Q: The target is a YozE SAM-like domain-containing protein from Gammaproteobacteria: MNEKTERYADEMFPSDYESWRYCIEGKCGQSLTPEFLQARIAILGDPHHEESRRFASLYGEPWREQVLAWFQRAADEAR

The starting antibody Fv, numbered sequentially along its heavy chain (HC) and light chain (LC), is: VH: QVQLQESGPGLVKPSQTLSLTCSFSGFSFSTDVFWVGWIRQPSGKGLEWLAYIFWTGSTLYNPSLKSRLTISKDTSKNQVSLKITSVTAADTAVYFCARLRVLYFDYWGQGTLVTVSS VL: DIQMTQSTSSLSASVGDRVTITCRASQRINDEVAWYQQKPGKAVKLLIYYASTLQSGVPSRFSGSGSGTDYTLTISSLQQEDFATYFCQQYSGGRYTFGQGTKLEIK

Co-folded model of the target and the binder:
């Protein structure tokens, strides 16, 4: 694997919750409302949902599980 | 208020199937997004997660035990059941059900002791 | 699997003491760590999640801290009702591992 590819992979996959949250809210401008968060958890928490299957196919099950966990953390903070 | 309660047979003979039921209230499969699952504590050992079921019916099993475990739900009764086949003395434990918020178990039952003995 | 080790199996302290219980992961983990209180015959209680977030209804004398491999639960002023066994727990890769527990005995 070349150095440029490894560097981009690191930048595309946040290493912690705060970095991930900043990417969603700051860079993408997506508000993390309770309604949005609940919808994401319902989708990513169901491995039979088409979007979940595609997400896992593209990024792997470990990443789907981590992002799901971060959506739950954001939902806990929004309460 | 959220409550969970386990029920089980107390005593099971080796090679039989152990059946457990978790009844819960204060949340429901019809209105909430959550998992319910099982954790056990064998005598003299730590806690070991077993299986979880999502409100849609999707399941997750501990890979080390998957071949012997079946988790299911009864949505109308707010119940979750666990079966463990071909039990041995190693399956003697206190069995807990708990609600799972992806990374942590926010509410637990009191646990039920199951002894596997001839 | 990632192991969570609580090196102290039993700890004695007096009411009013500051108590710290430690948990070490076998490799670096995310701060997705929870702490639980277990008393005989009672439902297990969640105390702390996300390493440092206090669960609703848990007294403020409980706190959590740590990162990487080392995590701690602290009780700032021990009360009689805090006699219990305490477990840490981590989540990674769809798997949950628990520490062996630390029994806190009040003198």
């Amino acid at each position: 694997m070349n150095e440029k590819t490894e560097r981009y992979a690191d930048e595309m996959f946040p290493s912690d919750y705060e970095s991930w949250r900043y990417c969603i809210e700051g860079k993408c401008g997506q508000s993390l409302t309770p309604e949005f968060l609940q919808a994401r958890i319902a989708i990513l928490g169901d491995p039979h949902h088409e979007e979940s299957r595609r997400f896992a196919s593209l990024y792997g099950e470990p990443w789907r599980e981590q992002v799901l966990a971060w959506f739950q953390r954001a939902a806990d903070e929004a309460r | 208020q959220v409550q969970l309660q386990e029920s089980g047979p107390g005593l099971v003979k080796p090679s039989q199937t152990l059946s457990l039921t978790c009844s819960f209230s204060g949340f429901s499969f019809s209105t909430d997004v959550f998992w319910v699952g099982w954790i056990r504590q064998p005598s003299g050992k730590g806690l070991e997660w077993l299986a979880y079921i999502f409100w849609t019916g999707s399941t997750l099993y501990n890979p080390s035990l998957k071949s012997r475990l079946t988790i299911s739900k009864d949505t109308s009764k707010n119940q979750v059941s666990l079966k463990i086949t071909s039990v041995t003395a190693a399956d003697t434990a206190v069995y807990f059900c708990a609600r799972l918020r992806v990374l942590y178990f926010d509410y637990w039952g009191q646990g039920t002791l199951v002894t596997v003995s001839s | 699997d990632i192991q969570m080790t609580q090196s102290t199996s039993s700890l004695s302290a007096s009411v009013g003491d500051r108590v710290t219980i430690t948990c070490r992961a076998s490799q670096r983990i995310n701060d997705e760590v929870a702490w639980y209180q277990q008393k005989p015959g009672k439902a297990v209680k969640l105390l702390i999640y996300y390493a440092s977030t206090l669960q609703s209804g848990v007294p403020s004398r409980f706190s959590g801290s740590g990162s990487g491999t080392d995590y701690t639960l602290t009780i700032s002023s021990l009360q009689q009702e805090d006699f219990a066994t305490y477990f840490c727990q981590q989540y990674s890769g769809g798997r949950y591992t628990f520490g062996q527990g630390t029994k806190l005995e009040i003198k």

A: Every structure and binding outcome here comes from computation, not measurement.

Q: What does swapping LC glutamate 32 to phenylalanine do?

A: By the model, binding is about as likely as before, so the swap is not kept. A hydrogen bond to target Gln66 gives way to packing against Glu65, Gln66 and Ala69. LC Asn30 and Tyr50 each lose a hydrogen bond too, so gains and losses may cancel.

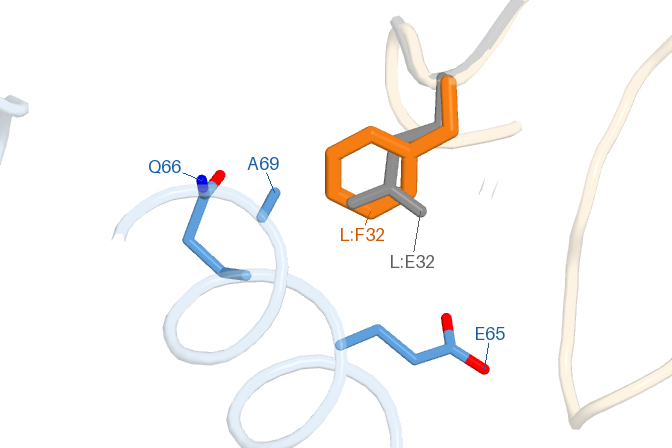
LC glutamate 32 (gray) to phenylalanine (orange), with target Glu65, Gln66 and Ala69 (blue), the old binder overlaid on the new pose. These views use one predicted model apiece and draw its polar contacts as dashes; the text counts only contacts that most of the models share.

Q: And HC serine 58 to valine?

A: The model finds this variant far less likely to bind. Ser58, in CDR-H2, hydrogen bonds to target Asp46, which valine's side chain cannot do. That may be the cause, but no reliable bound structure emerges to check.

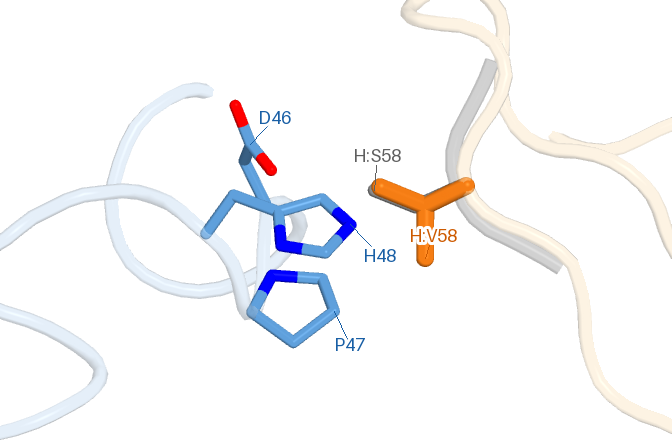
HC serine 58 to valine, overlaid on the earlier pose near target Asp46, Pro47 and His48.

Q: What about HC threonine 56 to tyrosine together with LC tyrosine 91 to glutamine?

A: Binding is predicted to be less likely. Originally, HC Thr56 only grazes target Asp46, and LC Tyr91 brushes Glu65 and Ala69. The variant's placement is uncertain, and this pair alone cannot assign blame.

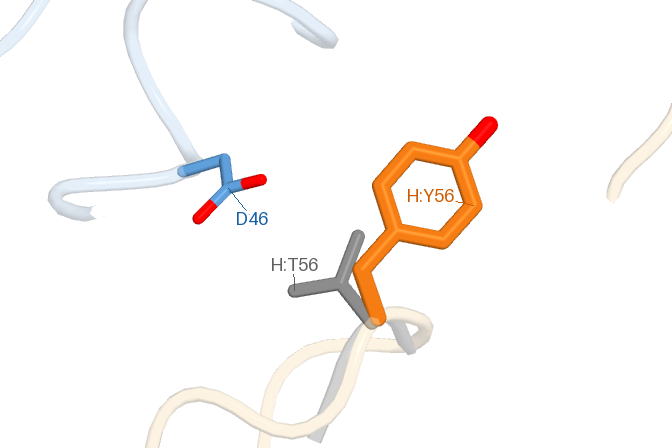
HC threonine 56 to tyrosine, beside target Asp46.

Q: And HC threonine 56 to tyrosine alone?

A: It is far less likely to bind than the starting design, by the model. No dependable pose shows why, though a large ring may not fit where threonine sits beside the target's Asp46 loop.

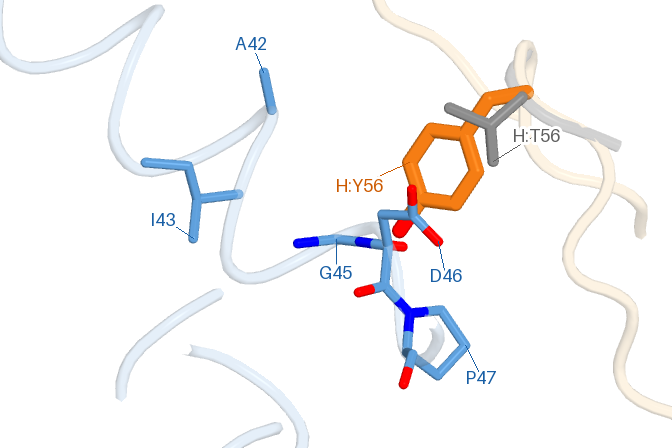
HC threonine 56 to tyrosine, overlaid on the earlier pose near target Ala42, Gly45 and Asp46.

Q: How does HC tryptophan 35 to proline fare?

A: The predicted chance of binding drops steeply. Trp35, in CDR-H1, lies against target Gly45, where the lack of a side chain lets a flat ring approach. Proline removes that ring and may distort the backbone, although its own contacts are unresolved.

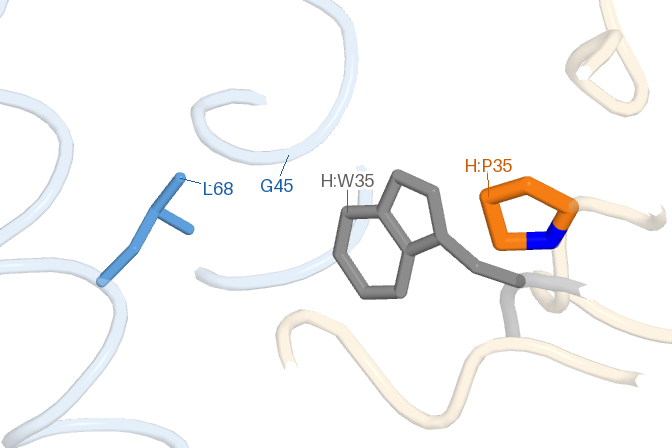
HC tryptophan 35 to proline, with target Gly45 and Leu68.

Q: What about HC phenylalanine 54 to serine?

A: The modelled likelihood of binding hardly moves, and phenylalanine stays. Its ring covers target Ala42, Gly45 and Asp46, while serine makes no lasting contact. The contacts don't explain why that loss costs so little.

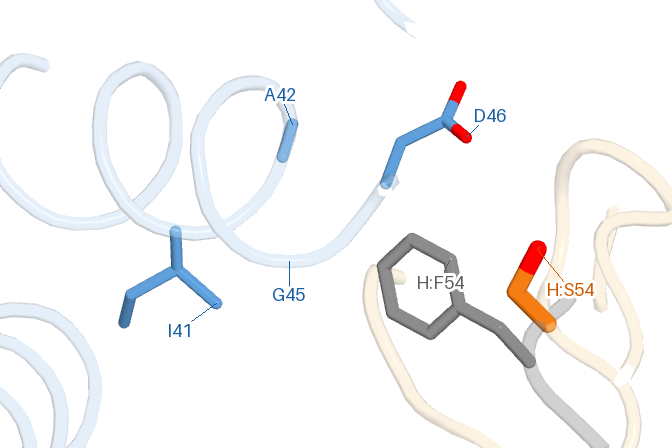
HC phenylalanine 54 to serine, with target Ala42, Gly45 and Asp46.

Q: And LC tyrosine 91 to isoleucine?

A: Binding becomes much less likely in the model, which cannot place the variant reliably. Tyrosine's faint contact with target Glu65 and Ala69 hardly accounts for this; perhaps branched isoleucine disturbs the shape of CDR-L3.

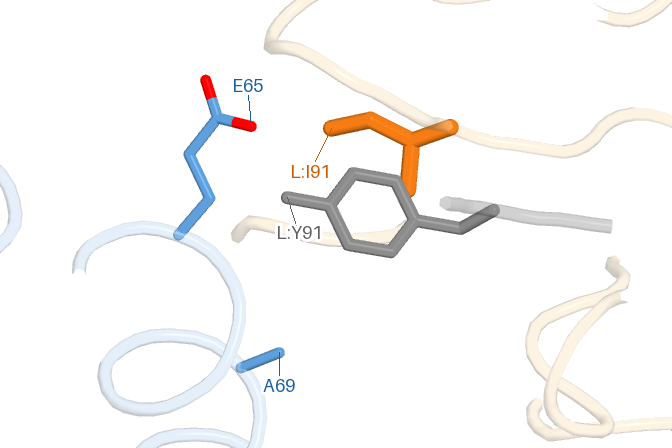
LC tyrosine 91 to isoleucine, with target Glu65 and Ala69.

Q: What happens with LC glycine 94 to lysine?

A: The model rates it far less likely to bind and gives no trustworthy complex. Gly94 hydrogen bonds to target Glu65 through its backbone. Lysine's charge could suit a glutamate, but that bond may depend on a backbone shape that glycine adopts more easily.

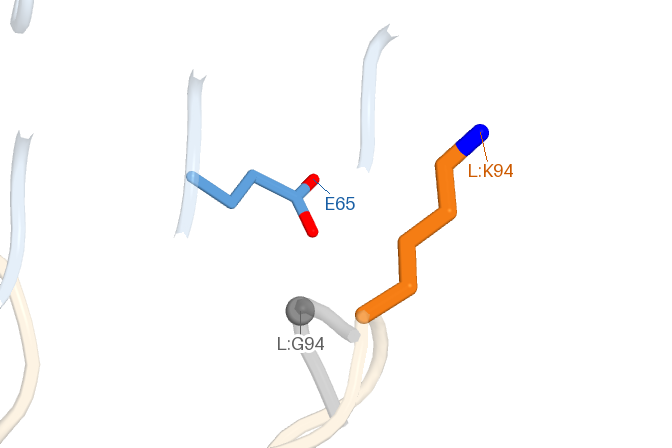
LC glycine 94 to lysine, beside target Glu65.

Q: And LC tyrosine 50 to isoleucine?

A: Predicted binding is much less likely. Tyr50, in CDR-L2, rests against target Arg73 and Asp76, hydrogen bonding to Asp76 and the Arg73 backbone. Isoleucine's placement is unclear, but it has neither the ring nor the polar group, which probably matters.

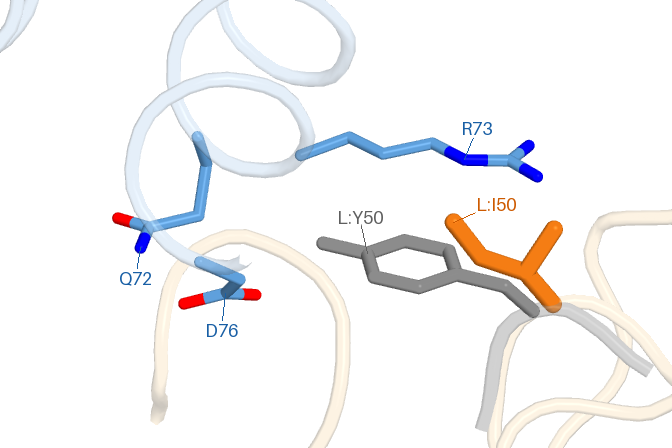
LC tyrosine 50 to isoleucine, overlaid on the earlier pose near target Gln72, Arg73 and Asp76.

Q: How about LC tyrosine 50 to arginine?

A: This too is far less likely to bind, by the model, with no settled pose. Arginine could pair with target Asp76, but it gives up aromatic packing and may be repelled by Arg73.

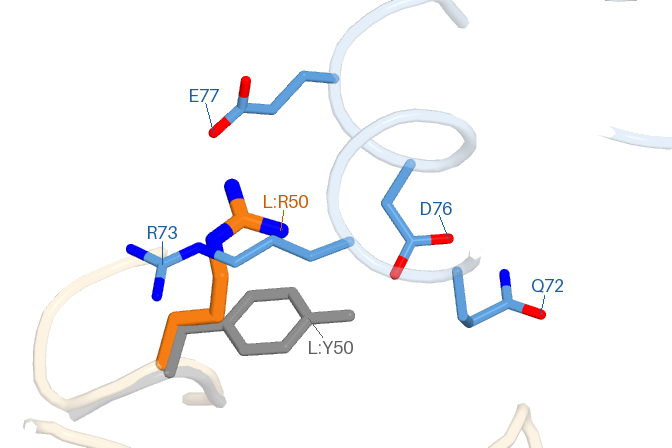
LC tyrosine 50 to arginine, overlaid on the earlier pose near target Arg73, Asp76 and Glu77.

Q: What does HC leucine 60 to lysine do?

A: It makes binding far more likely in the model, and this variant becomes the best design so far. Leucine has no consistent contact, whereas lysine forms a salt bridge with target Glu65. HC Trp35 also gains packing against Ile41. Pairing with that acidic side chain plausibly drives the gain.

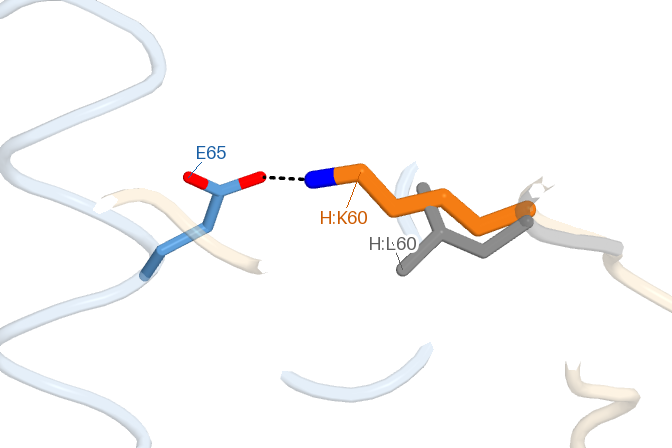
HC leucine 60 to lysine, beside target Glu65.

Q: With HC Lys60 in place, what about HC tryptophan 55 to phenylalanine?

A: The model finds it more likely to bind, so this swap is kept too. Trp55 touches target Ala42 in the starting design, but not steadily once Lys60 is present. Phenylalanine regains that contact, suggesting the smaller ring sits more easily against the helix.

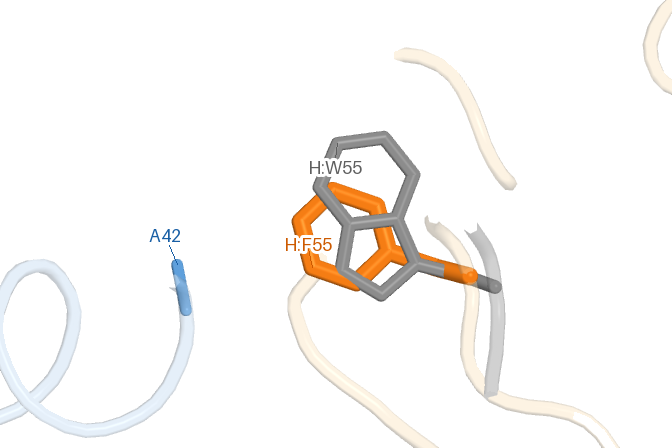
HC tryptophan 55 to phenylalanine, beside target Ala42.

Q: And HC phenylalanine 54 to arginine?

A: Against the best design so far, the predicted likelihood of binding falls sharply, and the pose is uncertain. Since serine is tolerated in the starting design, the trouble may be accommodating a long, charged side chain more than losing the ring's contacts with target Ala42, Gly45 and Asp46.

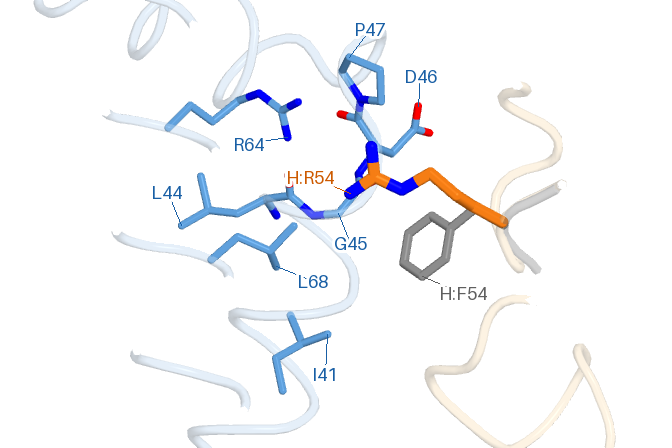
HC phenylalanine 54 to arginine, overlaid on the earlier pose near target Gly45, Asp46 and Arg64.

Q: What about LC tyrosine 50 to tryptophan with LC tyrosine 91 to arginine?

A: Together they make binding more likely, by the model, and both join the best design so far. Trp50 loses tyrosine's bond to the target Arg73 backbone, but still hydrogen bonds to Asp76 and spreads across Ala69, Gln72 and Arg73. Arg91 turns a glancing contact with target Glu65 into a salt bridge and a hydrogen bond to its backbone. HC Tyr104 gains packing against Asp76, while HC Leu103 leaves Ala69. Neither swap appears alone, so the credit cannot be divided.

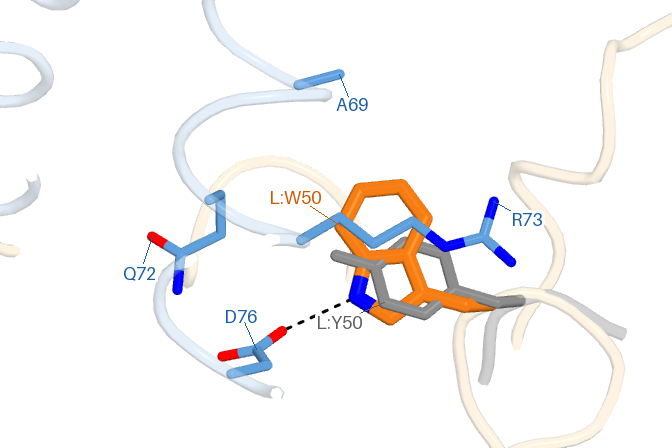
LC tyrosine 50 to tryptophan, with target Ala69, Gln72, Arg73 and Asp76.

Q: How does HC phenylalanine 54 to leucine compare?

A: It is less likely to bind, according to the model. Leucine still touches target Asp46 but loses Ala42 and Gly45, while HC Ser58 regains a hydrogen bond to Asp46. Lost packing may matter in this background, though the earlier serine result leaves that doubtful.

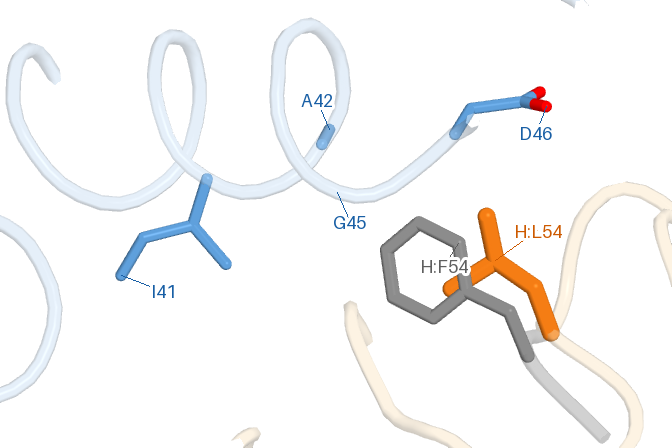
HC phenylalanine 54 to leucine, with target Ala42, Gly45 and Asp46.

Q: And HC threonine 56 to arginine?

A: The modelled chance of binding goes down. In the best design so far, Thr56 both hydrogen bonds to and nestles against target Asp46; arginine merely skims it and Ala42. LC Asn30 and Trp50 lose hydrogen bonds, although HC Arg101 gains a salt bridge with target Asp76. As with tyrosine, size may be the problem, despite the complementary charge.

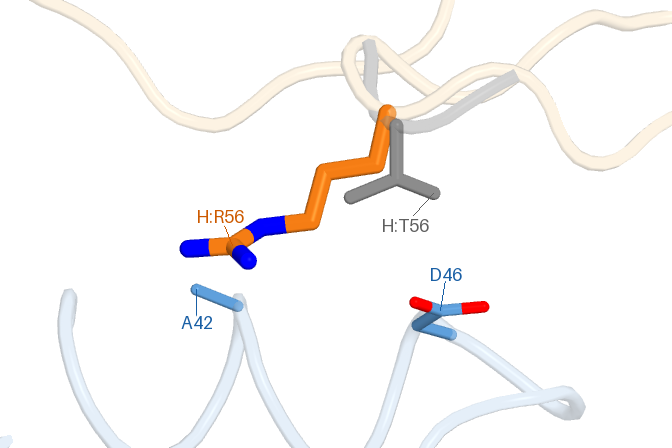
HC threonine 56 to arginine, with target Ala42 and Asp46.

Q: Which design is best overall?

A: The one combining HC Lys60 and Phe55 with LC Trp50 and Arg91, which the model finds far more likely to bind than the starting design: VH: QVQLQESGPGLVKPSQTLSLTCSFSGFSFSTDVFWVGWIRQPSGKGLEWLAYIFFTGSTKYNPSLKSRLTISKDTSKNQVSLKITSVTAADTAVYFCARLRVLYFDYWGQGTLVTVSS VL: DIQMTQSTSSLSASVGDRVTITCRASQRINDEVAWYQQKPGKAVKLLIYWASTLQSGVPSRFSGSGSGTDYTLTISSLQQEDFATYFCQQRSGGRYTFGQGTKLEIK

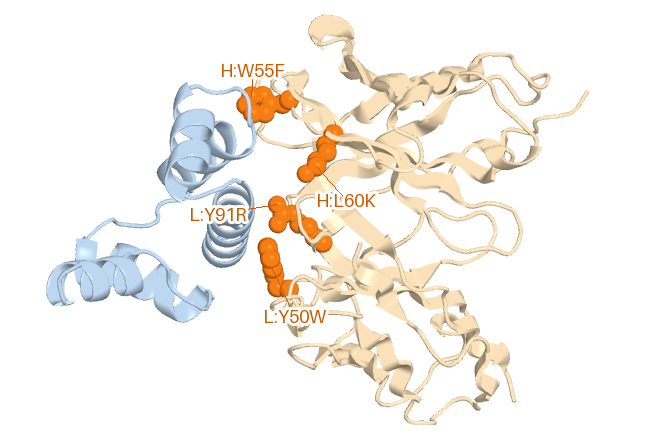
The final complex, with the target pale blue, the binder pale orange and the swapped side chains as orange spheres.

Q: What does this target want from a binder?

A: The predictions favor positive side chains that reach target Glu65, most clearly HC Lys60 and possibly LC Arg91. They favor aromatic rings at HC 35, 54 and 55 over the target's Ile41, Ala42 and Gly45 patch, and small hydroxyl side chains at HC 56 and 58 near Asp46. Along the target helix from Ala69 to Asp76, they favor a ring that can also hydrogen bond at LC 50, accompanied by HC Val102 and Tyr104.

They disfavor bulk at HC 56, valine at HC 58, proline at HC 35 and isoleucine at LC 50 or 91. Positive charge needs the right position: at HC 54 or 56, or LC 50 or 94, it lowers the predicted chance of binding.